User: The target is tRNA 2-thiouridine synthesizing protein D from Gammaproteobacteria: MKYLINVSAPPSSQSSLSALRFCRALLKQEHELLRVFFYGEGVYNANSLLSPPSDENNMEQLWREFAQTHKVELVVCIAAAVRRGLLNEEEAQRYDKPASNIQAPFIVSGLGQLVEASVLADRTMTFS

The starting design is a 63-residue minibinder: GERPMTPEEFAEAVSKYPNYVVEVDGEDPTLRTKDGNFSLKFEYDTDDAYNILDQLEKLEAQQ

Predicted structure:
């Protein structure tokens, strides 16, 4: 089955880790993971500046390593990210900001990409 | 971006696509498919609305 995973849970929520575990299980069962889409509070999972205590998960690092290992596309909703102060290099320049805090392999895109993916996927799961 | 579009204008524009409906009930509209396989409640923004409409047009053209 082809899955689309939408994450609206922030890194402080167990649901973000549950989404990651579900993604790992999907691939272990030889299902296809089309992409993971971060929207709402979920965009904070893409924050490269996250620096939790050593006994807590760094969800940006976990998602980044997962995507690098499995060649999975991580898409961040551009509007949700920008309004929350999350910018890649291009958006930081556009808004005349001194720094960026979204980096590869996270990419930014609009909600049209989410709509497109929903037509391609057999199943969509949302983790809130 | 584009000229401002209200949630109600967005719902009208989406109504032209037979498989989709927009519910405007409160601040954040819900875009859903009529078969129930997809539902998205989103923080309304004109740029997102135009981006969604552009994608719906492309999908219809491919049908």
């Amino acid at each position: 089955m082809k899955y689309l995973i939408n994450v609206s849970a922030p890194p402080s929520s167990q649901s973000s880790l549950s989404a990651l575990r579900f993604c790992r299980a999907l691939l272990k069962q030889e299902h296809e993971l089309l992409r993971v889409f971060f929207y709402g509070e979920g965009v904070y999972n893409a924050n490269s500046l996250l620096s939790p205590p050593s006994d807590e998960n760094n969800m940006e690092q976990l998602w980044r390593e997962f995507a690098q290992t499995h060649k999975v596309e991580l898409v961040v909703c551009i509007a949700a990210a920008v309004r929350r102060g999350l910018l890649n290099e291009e958006e930081a320049q556009r808004y005349d900001k001194p720094a960026s805090n979204i980096q590869a392999p996270f990419i930014v895109s609009g909600l049209g990409q989410l709509v497109e993916a929903s037509v391609l996927a057999d199943r969509t799961m949302t983790f809130s | 971006g584009e000229r401002p579009m209200t949630p109600e204008e967005f719902a009208e524009a989406v109504s032209k696509y037979p498989n989709y409906v927009v519910e405007v009930d409160g601040e954040d509209p819900t875009l859903r498919t009529k078969d129930g396989n997809f539902s998205l409640k989103f923080e309304y923004d004109t740029d997102d609305a135009y981006n969604i409409l552009d994608q719906l047009e492309k999908l219809e053209a491919q049908q």

Where do they meet?

Advisor: The site centers on a target helix bearing Leu111, Gly112, Leu114, Val115, Glu116, Ser118 and Val119, with Tyr39, Ala79, Arg83 and Arg84 nearby. The binder faces it with its second helix, its sheet and the loop after strand 3. Every structure and effect here is computed, not measured, and rests on how a structure prediction model rates the interface. Each round mutates the best design so far, the incumbent.

User: What does N51S do?

Advisor: It is a predicted gain and becomes the incumbent. In binder helix 2, Asn51 hydrogen-bonds to the backbone of target Leu111 and Gly112, while serine keeps just the Gly112 bond. Binder Tyr44 and Asp45 also engage target Arg83, and Asp45 meets target Ala79, so the shorter side chain may let the binder settle closer.

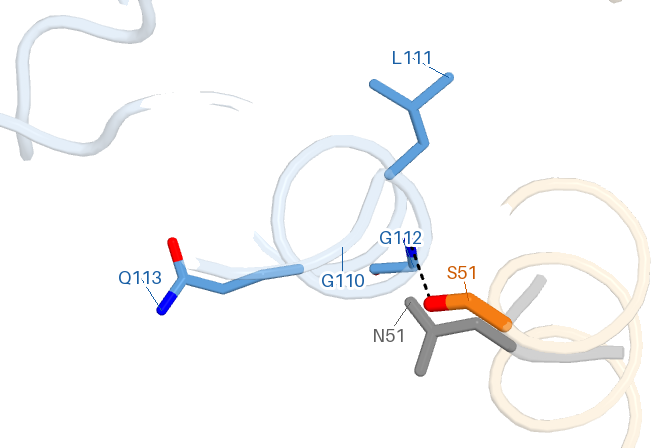
N51S beside target Leu111 and Gly112, with the old side chain gray, the new one orange and target residues blue. Throughout, dashed lines are the polar contacts of just the one model drawn; the description keeps to bonds found in a majority of the models.

User: And D48Y/S51L/I52F/L59K?

Advisor: That is predicted to bind far worse, with no reliable pose. In the incumbent, these helix 2 residues contact target Leu111, Gly112, Val115 and Val119. Three larger side chains may crowd the interface, but no single mutation can be blamed.

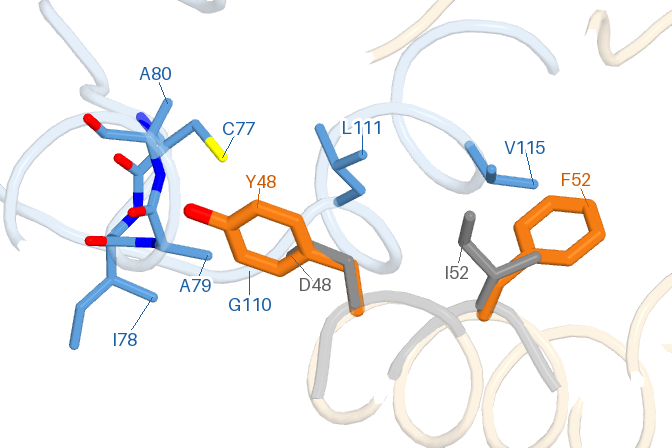
D48Y and I52F laid onto the earlier design's pose, near target Ala79, Leu111 and Val115.

User: What about K41R/Q55M?

Advisor: Predicted binding is about level, so the incumbent stays. Binder position 41, in strand 3, only grazes target Tyr39 either way. Met55 in helix 2 keeps glutamine's contacts with target Gly112 and Glu116 but leaves Val115, which binder Tyr20 picks up. A few contacts elsewhere lapse.

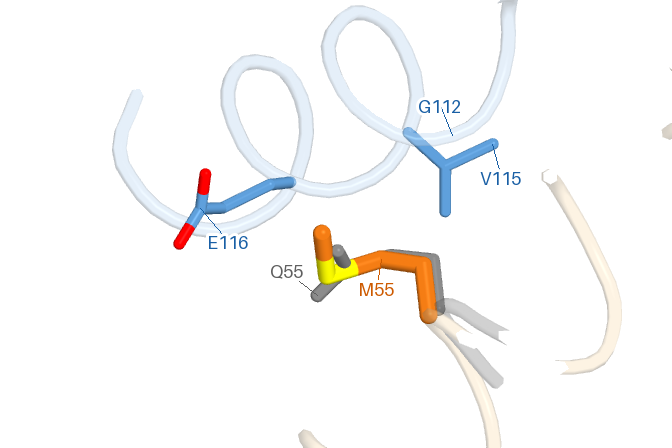
Q55M with target Gly112, Val115 and Glu116.

User: How does F42G/D48E fare?

Advisor: It is a large predicted loss, and its placement is uncertain. Binder Phe42, in the loop, and Asp48 both rest against target Leu111, and Asp48 also bonds to its backbone. Glycine removes the ring and glutamate extends the acid's reach; either could unsettle that fit.

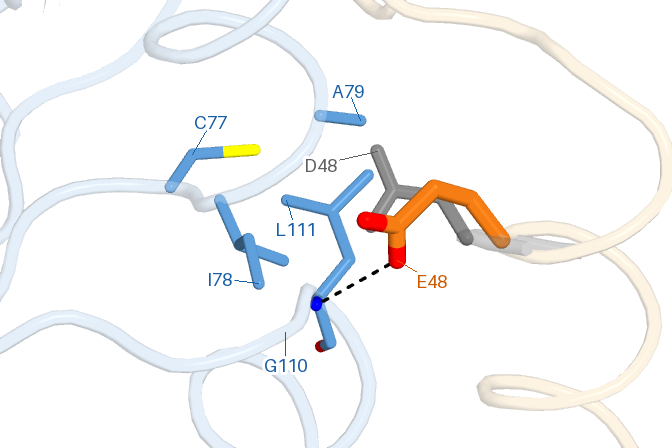
D48E near target Ile78, Ala79 and Leu111.

User: And L40W/E43D?

Advisor: This is expected to be a much weaker binder, with no dependable pose. Binder Leu40, in strand 3, nestles against target Tyr39, Leu111 and Leu114, where tryptophan may be too bulky. The loop's Glu43 forms salt bridges with target Arg83 and Arg84, and the effect of shortening it cannot be separated here.

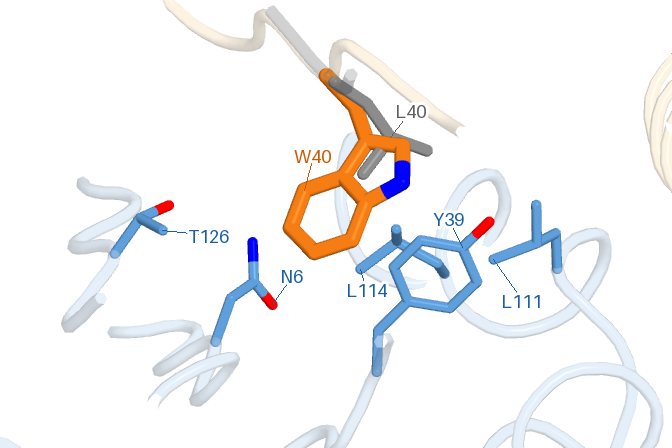
L40W among target Tyr39, Leu111 and Leu114.

User: What happens with Y20W/Q55M?

Advisor: It is predicted to bind better, and both mutations carry forward. In binder strand 1, Tyr20 only brushes target Val115 and Val119, whereas tryptophan lies against Val115. Met55 covers target Gly112, Val115 and Glu116, as glutamine does. More nonpolar surface around Val115 plausibly helps, though neither mutation is tested alone.

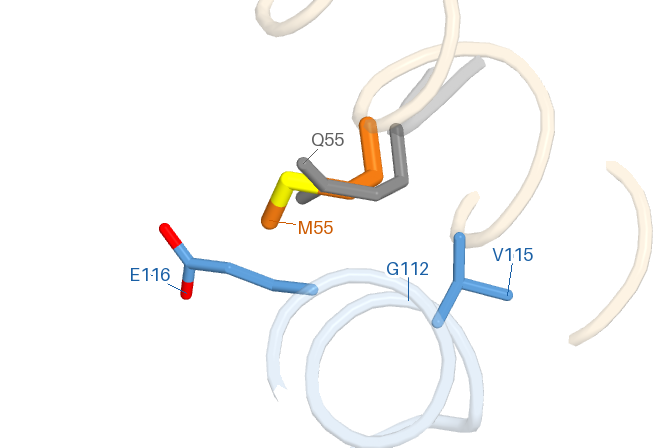
Q55M alongside target Gly112, Val115 and Glu116.

User: What about F38Y?

Advisor: The result is a large predicted loss. Binder Phe38, in strand 3, sits against target Leu114 and Ser118. Tyrosine keeps only Ser118, and binder Leu40 loses target Leu111, despite small additions elsewhere. The hydroxyl is the sole difference, which suggests this largely nonpolar spot accommodates it poorly.

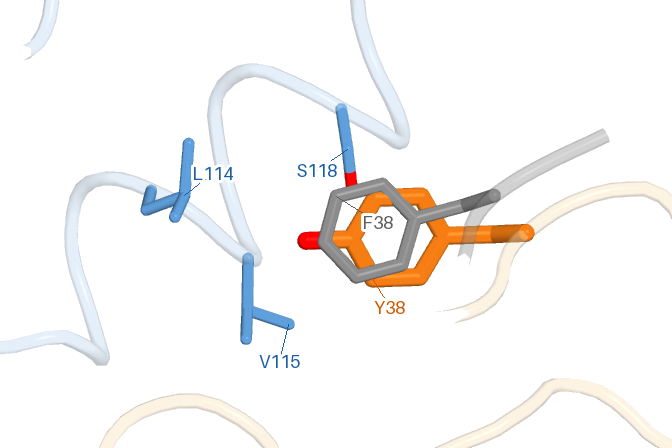
F38Y beside target Leu114, Val115 and Ser118.

User: And K41R/M55E?

Advisor: It is expected to be a weaker binder. Binder Arg41, like lysine, hardly reaches target Tyr39. Glu55 retains methionine's contacts but puts a negative charge beside target Glu116, so repulsion is a likely cause.

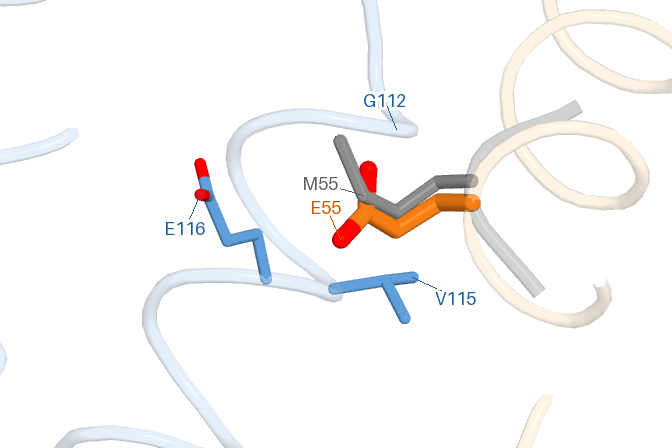
M55E next to target Gly112, Val115 and Glu116.

User: How about I52S/M55R?

Advisor: The pair is predicted to bind far worse. Binder Ile52 packs against target Leu111 and Val115, which serine scarcely reaches. Arg55 gains a salt bridge with target Glu116 but gives up Val115. That bridge and several new contacts elsewhere apparently cannot replace the lost hydrophobic packing.

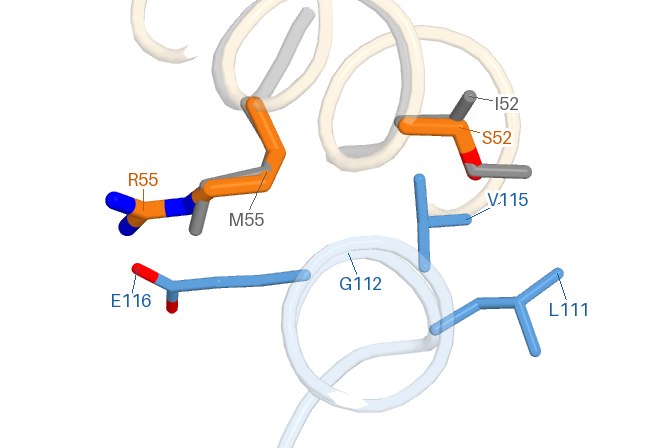
I52S and M55R facing target Leu111, Gly112, Val115 and Glu116.

User: What does F38L/K41R/D45P/K58R do?

Advisor: It gives a predicted loss. Binder Leu38 still meets target Leu114 and Ser118, and position 41 stays marginal. Pro45 drops the loop aspartate's contact with target Ala79 and salt bridge with Arg83, while Arg58 in helix 2 loses lysine's faint touch on target Glu116. A smaller side chain at 38 or a stiffer loop could each contribute.

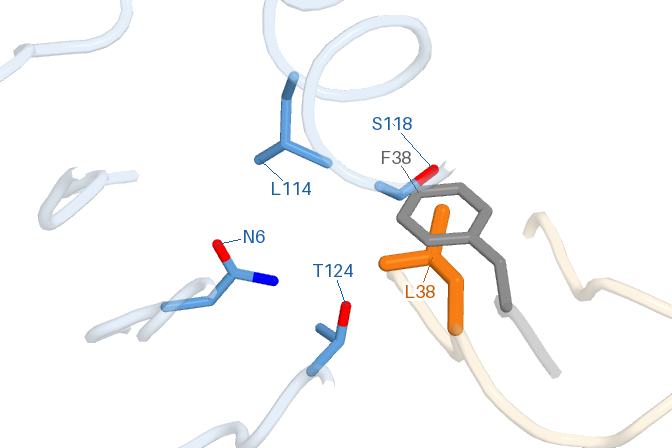
F38L near target Leu114, Ser118 and Thr124.

User: And M5I/P29V/Y44A/M55E?

Advisor: This is expected to be a far weaker binder. Binder loop positions 5 and 29 have no lasting target contact before or after, and 44 only skims target Arg83 either way. Glu55 again sits by target Glu116, but the contacts do not explain why the drop exceeds that of K41R/M55E.

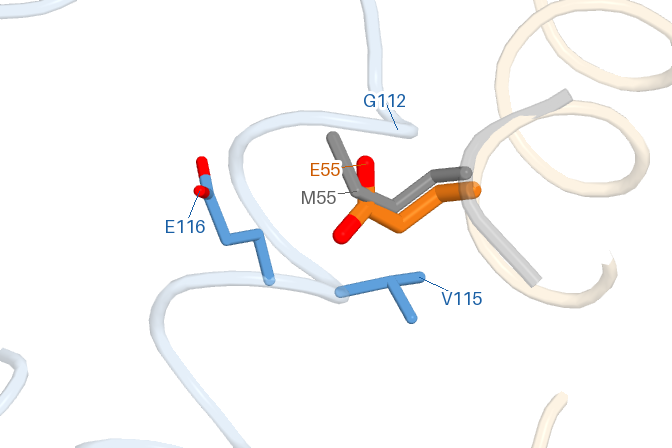
M55E against target Gly112, Val115 and Glu116.

User: What about S51R/K58F?

Advisor: That brings a large predicted loss. Binder Arg51 trades serine's hydrogen bond to the target Gly112 backbone for packing against Gly110, and Phe58 loses lysine's light contact with target Glu116. Arginine may be too long for such a close approach to the backbone, though it is not tested alone.

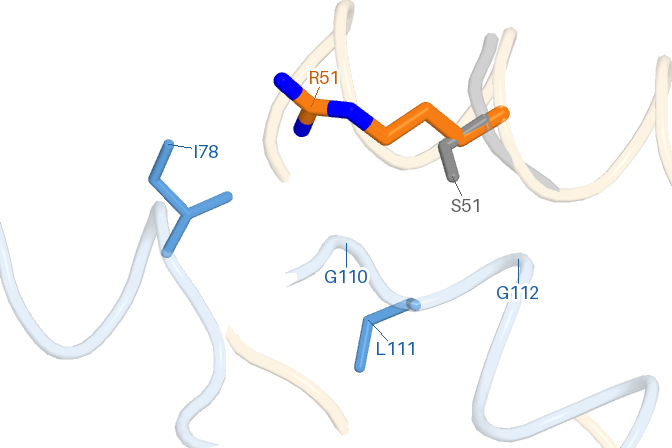
S51R by target Gly110, Leu111 and Gly112.

User: How does E2R/N37K/D45T/D47E fare?

Advisor: It is expected to be a stronger binder and becomes the incumbent. Binder position 2 stays clear of the target. Lys37 in a loop newly grazes target Thr124, and Glu47 in helix 2 brushes target Ile78 and Ala79. Thr45 gives up aspartate's salt bridge with target Arg83 and most of its Ala79 contact, while binder Leu59 gains target Glu116. These contacts offer no clear explanation.

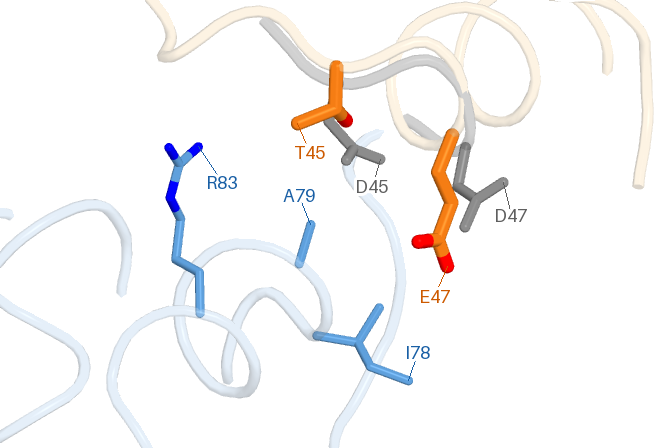
D45T and D47E near target Ile78, Ala79 and Arg83.

User: And F38Y/I52V?

Advisor: It is predicted to bind much worse. Binder Tyr38 keeps target Leu114 and Ser118 this time and adds Thr124. Val52 keeps isoleucine's partners, target Leu111 and Val115, while binder Leu59 loses target Glu116. The contacts reveal little, but the outcome echoes F38Y alone, again pointing to the hydroxyl.

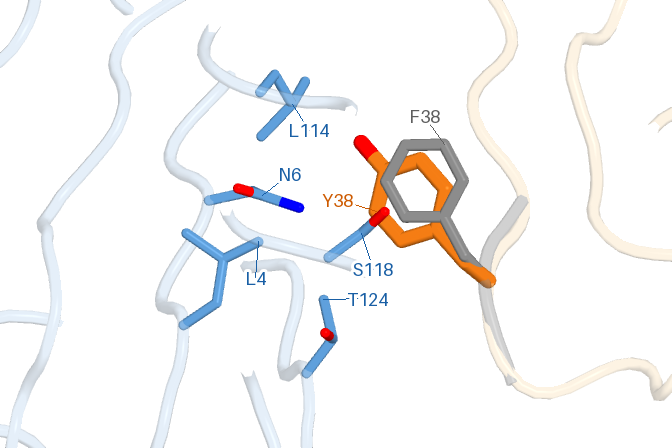
F38Y with target Leu114, Ser118 and Thr124.

User: What about K37Y/L40S/F42L/S51T?

Advisor: This is a large predicted loss, and no trustworthy pose emerges. In the incumbent, binder Lys37 grazes target Thr124, Leu40 and Phe42 flank target Leu111, and Ser51 bonds to the target backbone. Shrinking both nonpolar side chains may leave Leu111 poorly covered, though the four effects are entangled.

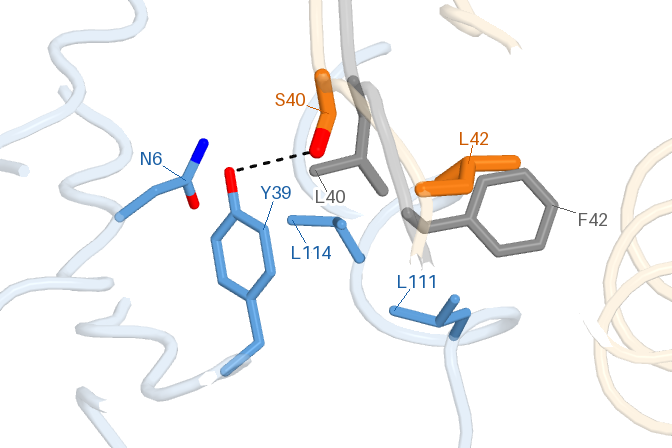
L40S and F42L around target Tyr39, Leu111 and Leu114.

User: What does E43Y do?

Advisor: It is predicted to bind worse. Binder Tyr43 leans on target Arg83 but forfeits glutamate's salt bridges with Arg83 and Arg84. As a lone mutation, it suggests that this basic patch prefers an acid to a ring.

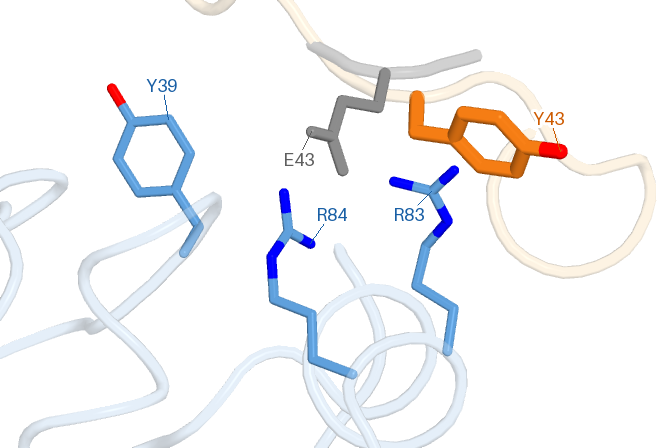
E43Y near target Tyr39, Arg83 and Arg84.

User: And F42M/E43D/M55S/L59D?

Advisor: The outcome is a predicted loss. Binder Met42 has only a tenuous hold on target Leu111, unlike phenylalanine. Asp43 keeps both salt bridges and adds backbone hydrogen bonds to target Tyr39 and Arg83. Ser55 bonds to target Gly112 and Glu116 but leaves Val115, and Asp59 meets target Val119 in place of leucine's Glu116. The added polar contacts seem not to repay the lost nonpolar cover.

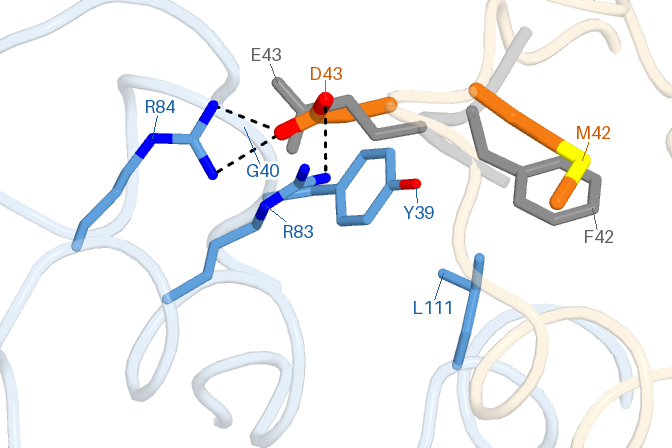
E43D and F42M beside target Tyr39, Arg83, Arg84 and Leu111.

User: Which design comes out best?

Advisor: The one carrying E2R/Y20W/N37K/D45T/D47E/N51S/Q55M is predicted to bind far better than the start, with a confidently modelled interface.

Its sequence is: GRRPMTPEEFAEAVSKYPNWVVEVDGEDPTLRTKDGKFSLKFEYTTEDAYSILDMLEKLEAQQ

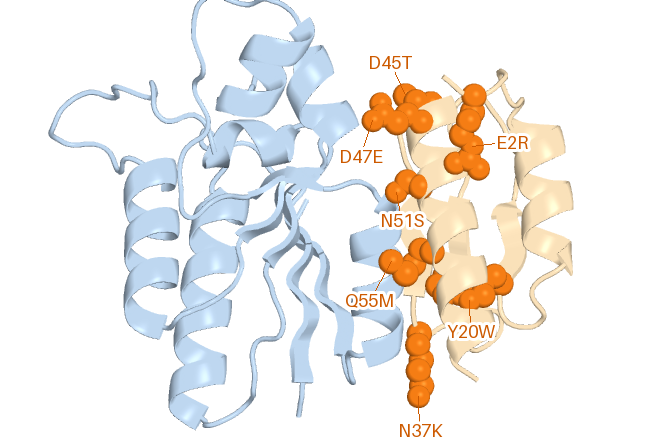
The final complex, with the target pale blue, the binder pale orange and side chains that differ from the start as orange spheres.

User: So what does this target want from a binder?

Advisor: The predictions favor close nonpolar cover of target Leu111, Leu114 and Val115, supplied by binder Trp20, Phe38, Leu40, Phe42, Ile52 and Met55, with Asp48 also against Leu111. They favor a small hydrogen-bonding residue, serine, at binder position 51 against the target backbone at Gly112, and an acid at 43 facing target Arg83 and Arg84. At the edge, binder Lys58 and Leu59 meet target Glu116.

The clearest things to avoid are tyrosine at binder position 38 and losing the acid at 43. From combined mutations, and so less surely, the predictions also disfavor glutamate at 55, bulk at 40 or 51, and shrinking 40, 42 or 52, even when polar contacts are gained in exchange.